A nanobody against a phage gp6-like head-tail connector protein

The starting design is a nanobody that lies across the helices of its target, the phage gp6-like head-tail connector protein from Lacticaseibacillus saniviri, and reaches onto an adjoining loop. Every structure and outcome described here is predicted, and none comes from measurement.

Target sequence: MHITHSGEDEYLQDLLDQAQKAVGEITGDTVEGETLPPEFQELIFERARYAYNDQLEFFNENFRDALLSRALQNYKPGGDTDE

Starting nanobody: QVQLQESGGGLVQPGGSLRLSCAASGSDFRILISGWYRQTPGNQRELVATIWINGRILYADSLKGRFTISRENAENTVYLQMNSLKPEDTAIYYCKYYIFDKRLGFADYWGQGTQVTVSS

Co-folded model of the target and the binder:
Amino acid sequence: MHITHSGEDEYLQDLLDQAQKAVGEITGDTVEGETLPPEFQELIFERARYAYNDQLEFFNENFRDALLSRALQNYKPGGDTDE
Amino acid sequence: QVQLQESGGGLVQPGGSLRLSCAASGSDFRILISGWYRQTPGNQRELVATIWINGRILYADSLKGRFTISRENAENTVYLQMNSLKPEDTAIYYCKYYIFDKRLGFADYWGQGTQVTVSS
């Protein structure tokens, strides 16, 4: 299926939007107004790249440590589990 | 295939202003994210501001209000307006482009950097 230039931009933006949602569900990162953690941005870009290349099944494994690092940084001490 | 050219750096007194520009040249690519990072000796590059393909703009918290990112899509150029400059803004400023190229797919490129020095 071939996308025109304006449709190409829309497709590329959809890949980025999907990546933001999926990564954010794993890491707990959000966009608050005009701020976004730089590590979140990098993960969004890489997930979109993997999706474009039909390699999405490898993304979580290949970025496991980065995803976990973000999740740990978003964890609030004193929640369900003390440590 | 994509070349980045930064300009606009230099020496400025505290309270002054500078405008950086970074033009991306090459053929047959789309810009997904572009923006600016900065680096002082001994530290990692830190994000200053980025602008996304859909126009979303993101700033580092500490710089919001003093720095403004903008772009000119027809010329594939991103700008950083820096106002109320302080000595701690002294750094090498790098532009960065995240692109889509039909042959290469998703790729990212750094500029070579431009020095900004804020000193009396």

Numbering is sequential along each chain, not by an antibody scheme, and residues are the nanobody's unless marked as the target's. In CDR3, Phe100 and Phe106 cover a largely hydrophobic patch around target Leu12, Phe45 and Tyr52, which Leu32 of CDR1 also reaches. Arg30 and Asp108 form salt bridges with target Asp9 and Arg49, respectively. Tyr37, Thr50 and Trp52 hydrogen-bond to target Gln41, while Leu58 and Tyr59 of CDR2 follow the target loop around Glu34.

Trial 1. R30Y+L58Q replaces the arginine paired with target Asp9 and the leucine resting on target Glu34 and Leu36. The variant greatly underperforms the starting design in silico, and no reliable binding pose emerges. Losing the salt bridge may contribute, but the two swaps cannot be separated.

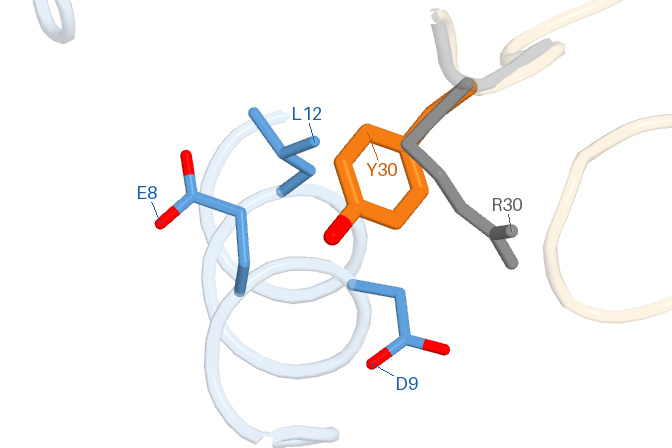
R30Y beside target Glu8, Asp9 and Leu12, with the old side chain gray, the new one orange and target residues blue. The close-ups each come from a single predicted structure, whose polar contacts are dashed; the text goes by what most predictions agree on, which may be fewer bonds.

Trial 2. I53F enlarges a CDR2 residue that touches target Asp9 and Gln13. Predicted binding is essentially unchanged, so the starting design remains the running best. The ring additionally reaches target Leu12 and Leu16, and Lys96 gains a salt bridge to target Glu42. These gains may be offset, since Trp52 loses its hydrogen bond to target Gln41 and Lys64 leaves target Glu34.

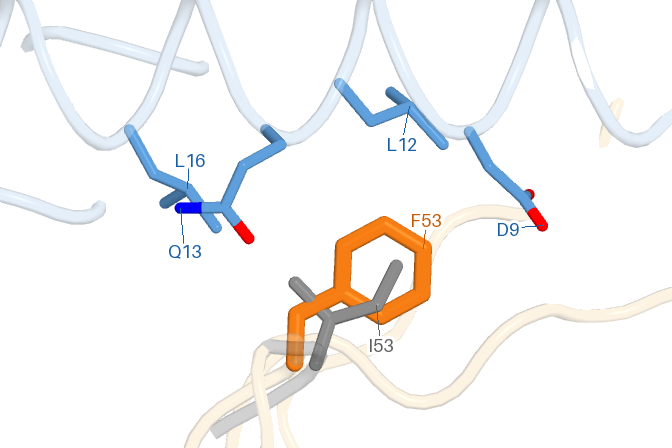
I53F among target Asp9, Leu12, Gln13 and Leu16.

Trial 3. F100I+F106Q replaces two CDR3 rings: Phe100 lies on target Glu8, Leu12 and Tyr52, and Phe106 on target Leu12, Leu15, Phe45, Ala48, Arg49 and Tyr52. The pair is predicted to weaken binding and is dropped. The nanobody adopts a different pose, with both new residues against target Leu72, suggesting that the rings together help fix the original placement.

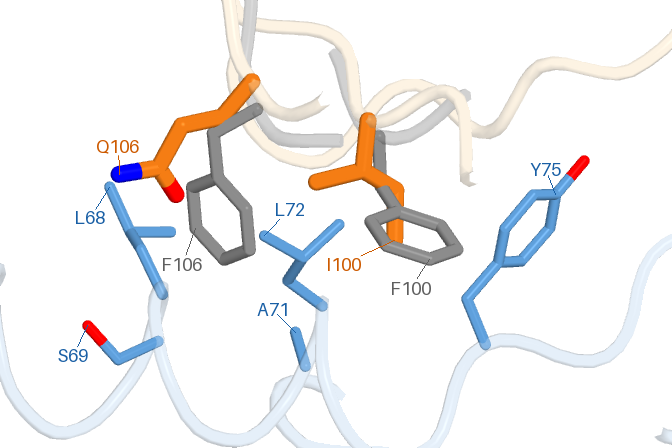
F100I+F106Q near target Ala71, Leu72 and Tyr75, with the old binder laid onto the new pose.

Trial 4. T50R+F100W enlarges both the threonine bonded to target Gln41 and the ring on target Glu8, Leu12 and Tyr52. This design is predicted to bind far more weakly, and it cannot be placed with confidence. Either larger side chain could crowd the interface.

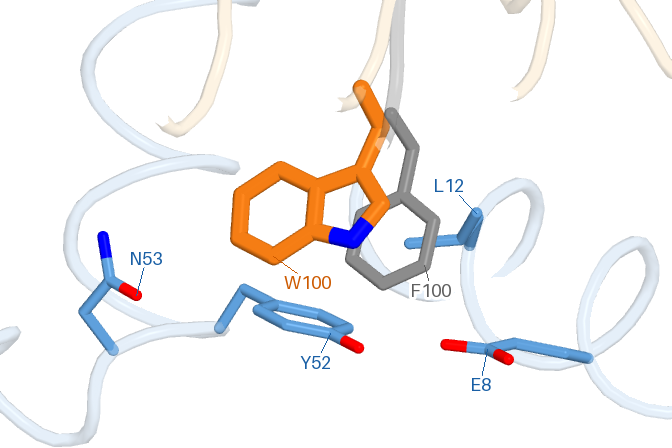
F100W beside target Glu8, Leu12 and Tyr52.

Trial 5. I33S puts a small polar residue where CDR1 leans on target Gln41. The single swap is predicted to weaken binding sharply, leaving no dependable pose. One lost contact hardly explains so much; Ile33 may also support the neighbouring binding loops.

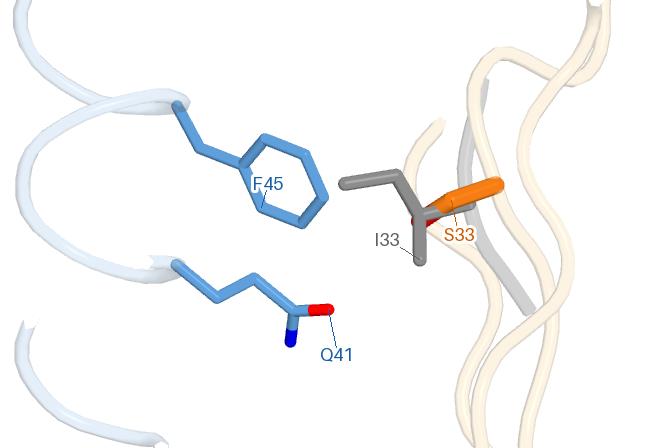
I33S near target Gln41 and Phe45.

Trial 6. I53M returns to the isoleucine on target Asp9 and Gln13. The variant outperforms the starting design in silico and becomes the running best. Methionine extends to target Leu12 and Leu16, and Lys96 pairs with target Glu42. Phenylalanine made the same gains without benefit, so the difference may lie in how comfortably a flexible, unbranched chain fits the helix.

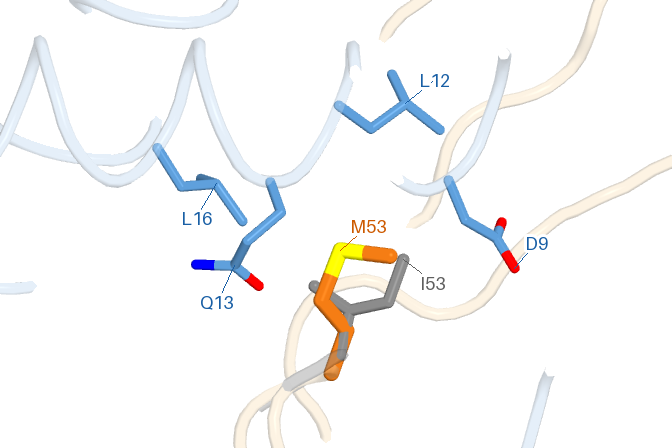
I53M among target Asp9, Leu12, Gln13 and Leu16.

Trial 7. L32R+W52N+F106M changes the leucine on target Leu12 and Leu16, the tryptophan on target Gln41 and Ile44, and the ring spanning target Leu12 and Phe45. Much weaker binding is predicted, and the pose is uncertain. A charge against leucines and the removal of two aromatic surfaces are all plausible causes.

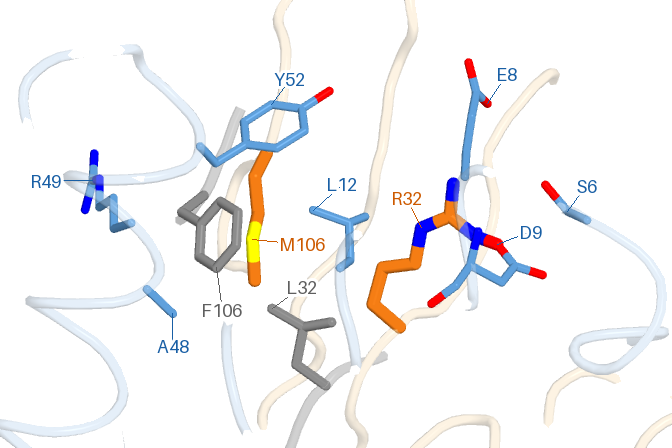
L32R and F106M with target Asp9, Leu12, Arg49 and Tyr52.

Trial 8. L58K+F100N alters the leucine on target Glu34 and Leu36 and the ring on target Glu8, Leu12 and Tyr52. In silico it underperforms the running best by a wide margin, with no convincing placement. Lysine could in principle complement the glutamate, but asparagine is probably a poor substitute for aromatic packing.

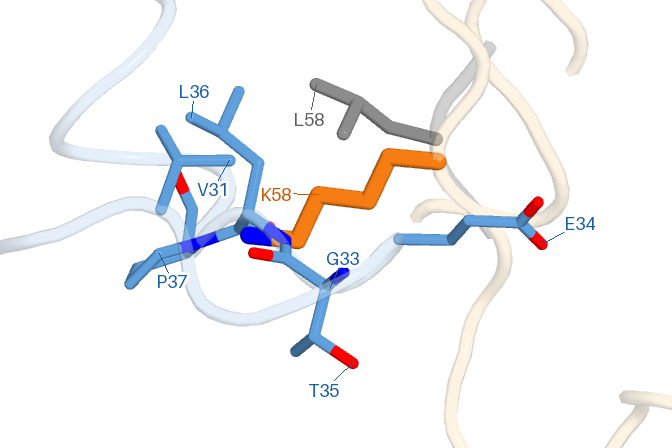
L58K near target Glu34, Thr35 and Leu36, with the variant laid onto the earlier design's pose.

Trial 9. I31T+L58N changes a CDR1 residue with no stable target contact, along with the leucine on target Glu34 and Leu36. The design is predicted to bind more tightly, and both swaps are carried forward. Thr31 likewise makes no lasting contact, and Asn58 keeps only target Leu36. Trp52 gains packing on target Leu16 and Tyr59 on target Glu34, while Asp61 leaves target Thr35. CDR2 may settle more favorably, although neither swap can be credited alone.

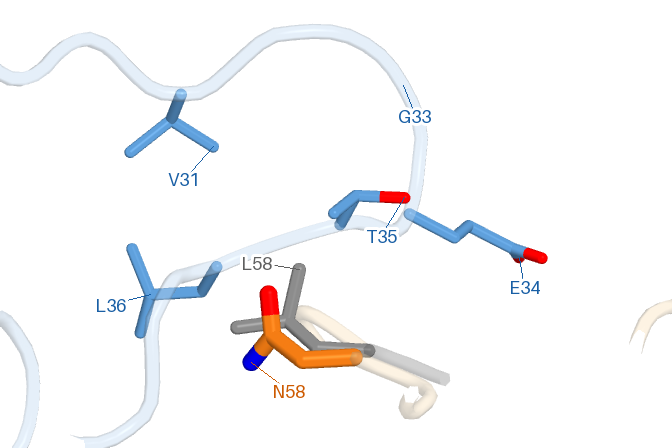
L58N beside target Glu34, Thr35 and Leu36.

Trial 10. R30K+N58P+F100I changes the arginine paired with target Asp9, the asparagine on target Leu36 and the ring on target Glu8, Leu12 and Tyr52. Together they are predicted to weaken binding greatly. Lys30 preserves the salt bridge and Pro58 still meets target Leu36, but Ile100 misses target Glu8. Tyr59 loses its packing on target Glu34, and Phe106 leaves target Leu12 and Leu15. Proline may distort CDR2 while isoleucine loosens CDR3.

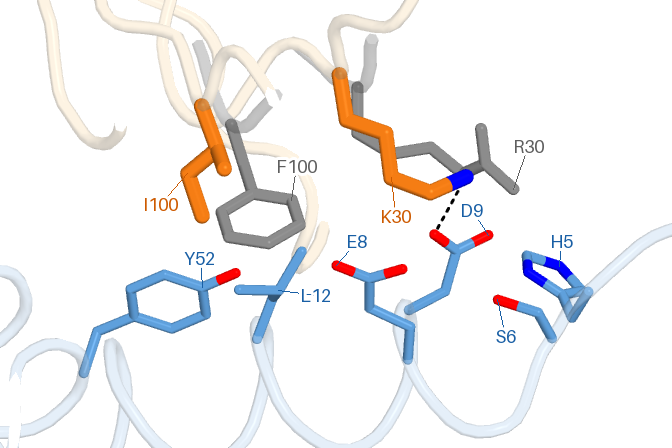
R30K and F100I with target Glu8, Asp9, Leu12 and Tyr52.

Trial 11. N58Q+Y59H+F106I replaces the asparagine on target Leu36, the tyrosine that packs against target Glu34 and shares a backbone hydrogen bond with it, and the ring on the hydrophobic patch. The variant underperforms severely in silico. Gln58 keeps its contact, but His59 only grazes the loop, and Ile106 misses target Leu12, Leu15 and Ala48. The loss probably reflects a looser hold on both regions.

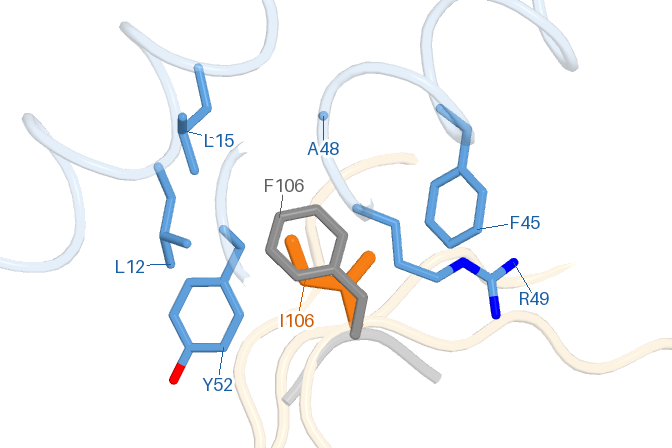
F106I among target Leu12, Leu15, Phe45, Ala48, Arg49 and Tyr52.

Trial 12. F106Y adds a hydroxyl to the ring seated among target Leu12, Leu15, Phe45, Ala48, Arg49 and Tyr52. This variant is predicted to bind far more weakly. Most contacts survive, but Tyr106 loses target Leu15 and Phe100 loses target Glu8. The site seems to lack either room or a polar partner for the hydroxyl, which is costly to bury unpaired.

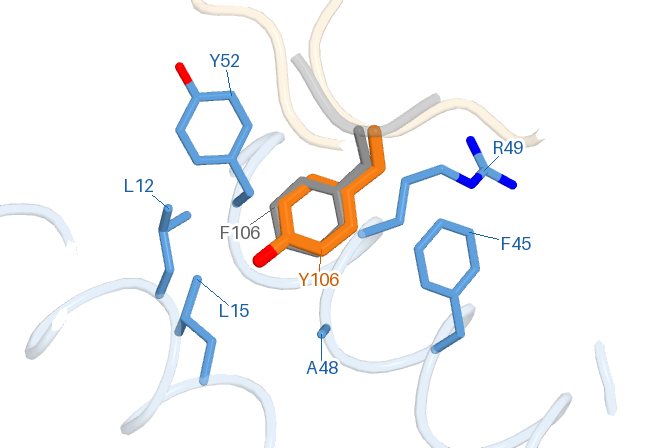
F106Y among target Leu12, Leu15, Phe45, Ala48, Arg49 and Tyr52.

Trial 13. R56I+I57H+Y59H changes the arginine on target Val31, the isoleucine brushing target Glu34 and the tyrosine held against that same glutamate. It underperforms the running best in silico. All three new residues merely skim the target. Tyr37, Trp52 and Asn58 gain hydrogen bonds, which apparently do not compensate for the lost packing and backbone pairing along the loop.

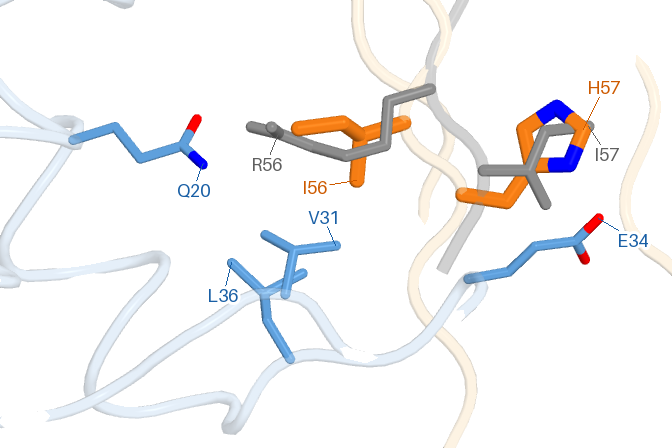
R56I and I57H near target Gln20, Val31, Glu34 and Leu36.

Trial 14. R56L+I57L+A107Q changes the arginine on target Val31 and two residues in marginal contact, Ile57 with target Glu34 and Ala107 with target Phe45. The combination is predicted to strengthen binding and becomes the running best. Leu57 now rests against target Glu34, while Leu56 and Gln107 make only glancing contact. Asn58 gains hydrogen bonds to target Gln41 and the target Leu36 backbone, and Tyr37 to target Glu42, although Trp52 leaves target Leu16. Closer seating along the loop is a likely explanation, but no swap is isolated.

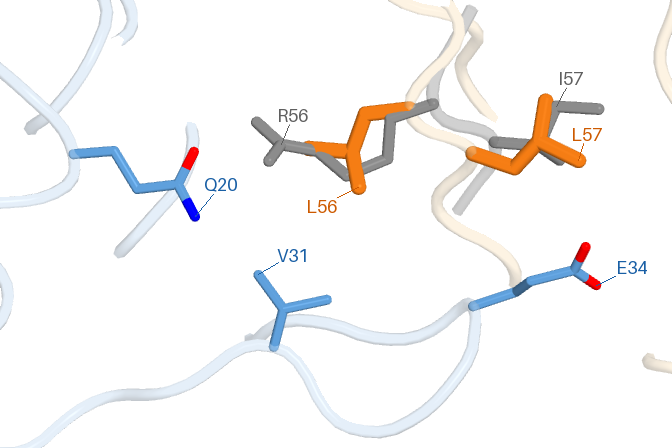
R56L and I57L near target Gln20, Val31 and Glu34.

Trial 15. D108S removes the CDR3 carboxylate paired with target Arg49. The variant performs about as well as the running best in silico and is not adopted. Ser108 has no persistent contact, while Lys96 gains a salt bridge to target Glu42. Either the original pair contributes little or the new one compensates.

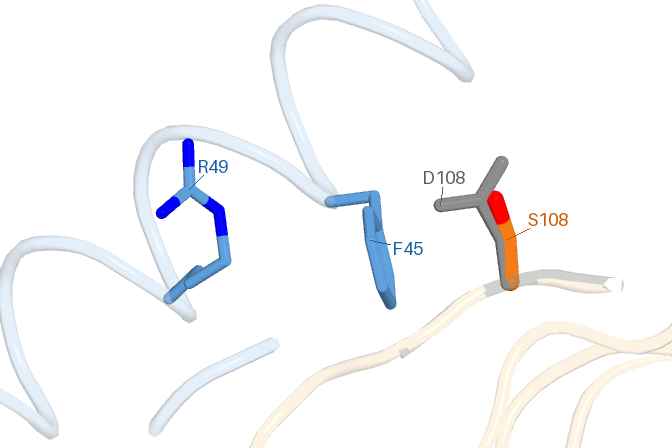
D108S beside target Phe45 and Arg49.

Trial 16. L57A shortens the leucine lying against target Glu34. The swap is predicted to weaken binding and is dropped. Alanine scarcely reaches the glutamate, and the hydrogen bonds from Tyr37 to target Glu42 and from Asn58 to target Gln41 disappear, although Trp52 regains target Leu16. Leu57 therefore appears to supply packing and to steady nearby polar contacts.

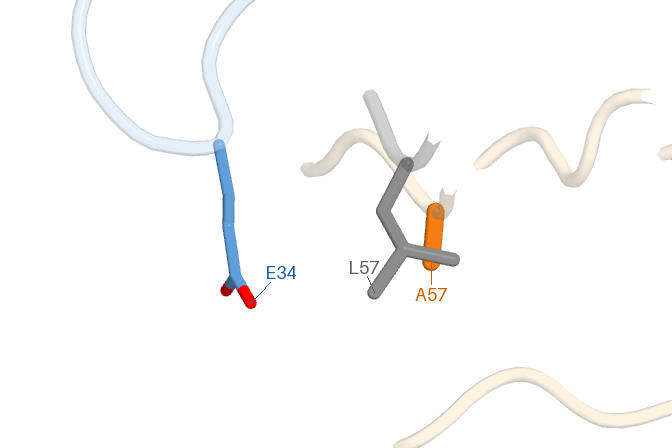
L57A beside target Glu34.

The overall best design comes from trial 14 and carries I31T+I53M+R56L+I57L+L58N+A107Q. It far outperforms the starting design in silico, with a confidently predicted interface.

Final nanobody: QVQLQESGGGLVQPGGSLRLSCAASGSDFRTLISGWYRQTPGNQRELVATIWMNGLLNYADSLKGRFTISRENAENTVYLQMNSLKPEDTAIYYCKYYIFDKRLGFQDYWGQGTQVTVSS

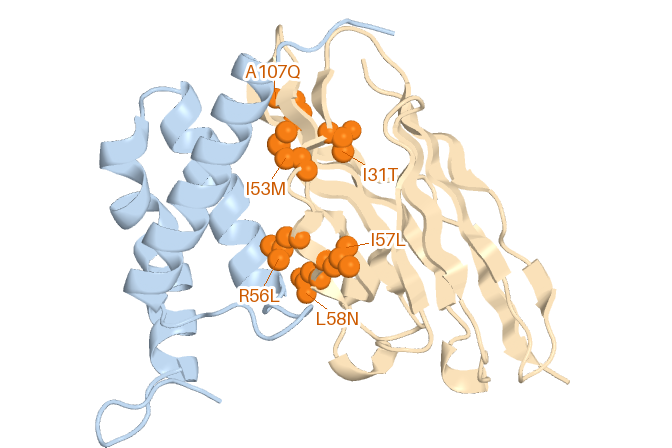
The final complex, with the target pale blue, the binder pale orange and side chains that differ from the start as orange spheres.

Against this target, the predictions favor nonpolar cover of the helical patch around target Leu12, Phe45 and Tyr52. Phenylalanine suits binder position 106, where even tyrosine is costly, and flexible methionine suits position 53. Ile33 is also worth keeping. The case for Arg30, Leu32, Thr50, Trp52, Tyr59 and Phe100 is less direct, since each is replaced only alongside other swaps, though always with a predicted loss.

At the target loop around Glu34 and at target Gln41 and Glu42, the favored arrangement combines packing with hydrogen bonds: leucine at binder position 57, asparagine at 58 and tyrosine at 59, supported by Tyr37 and Thr50. The Asp108 salt bridge appears dispensable. The predictions argue against shrinking positions 33 or 57, adding polarity over the hydrophobic patch, or assuming that one aromatic side chain can stand in for another.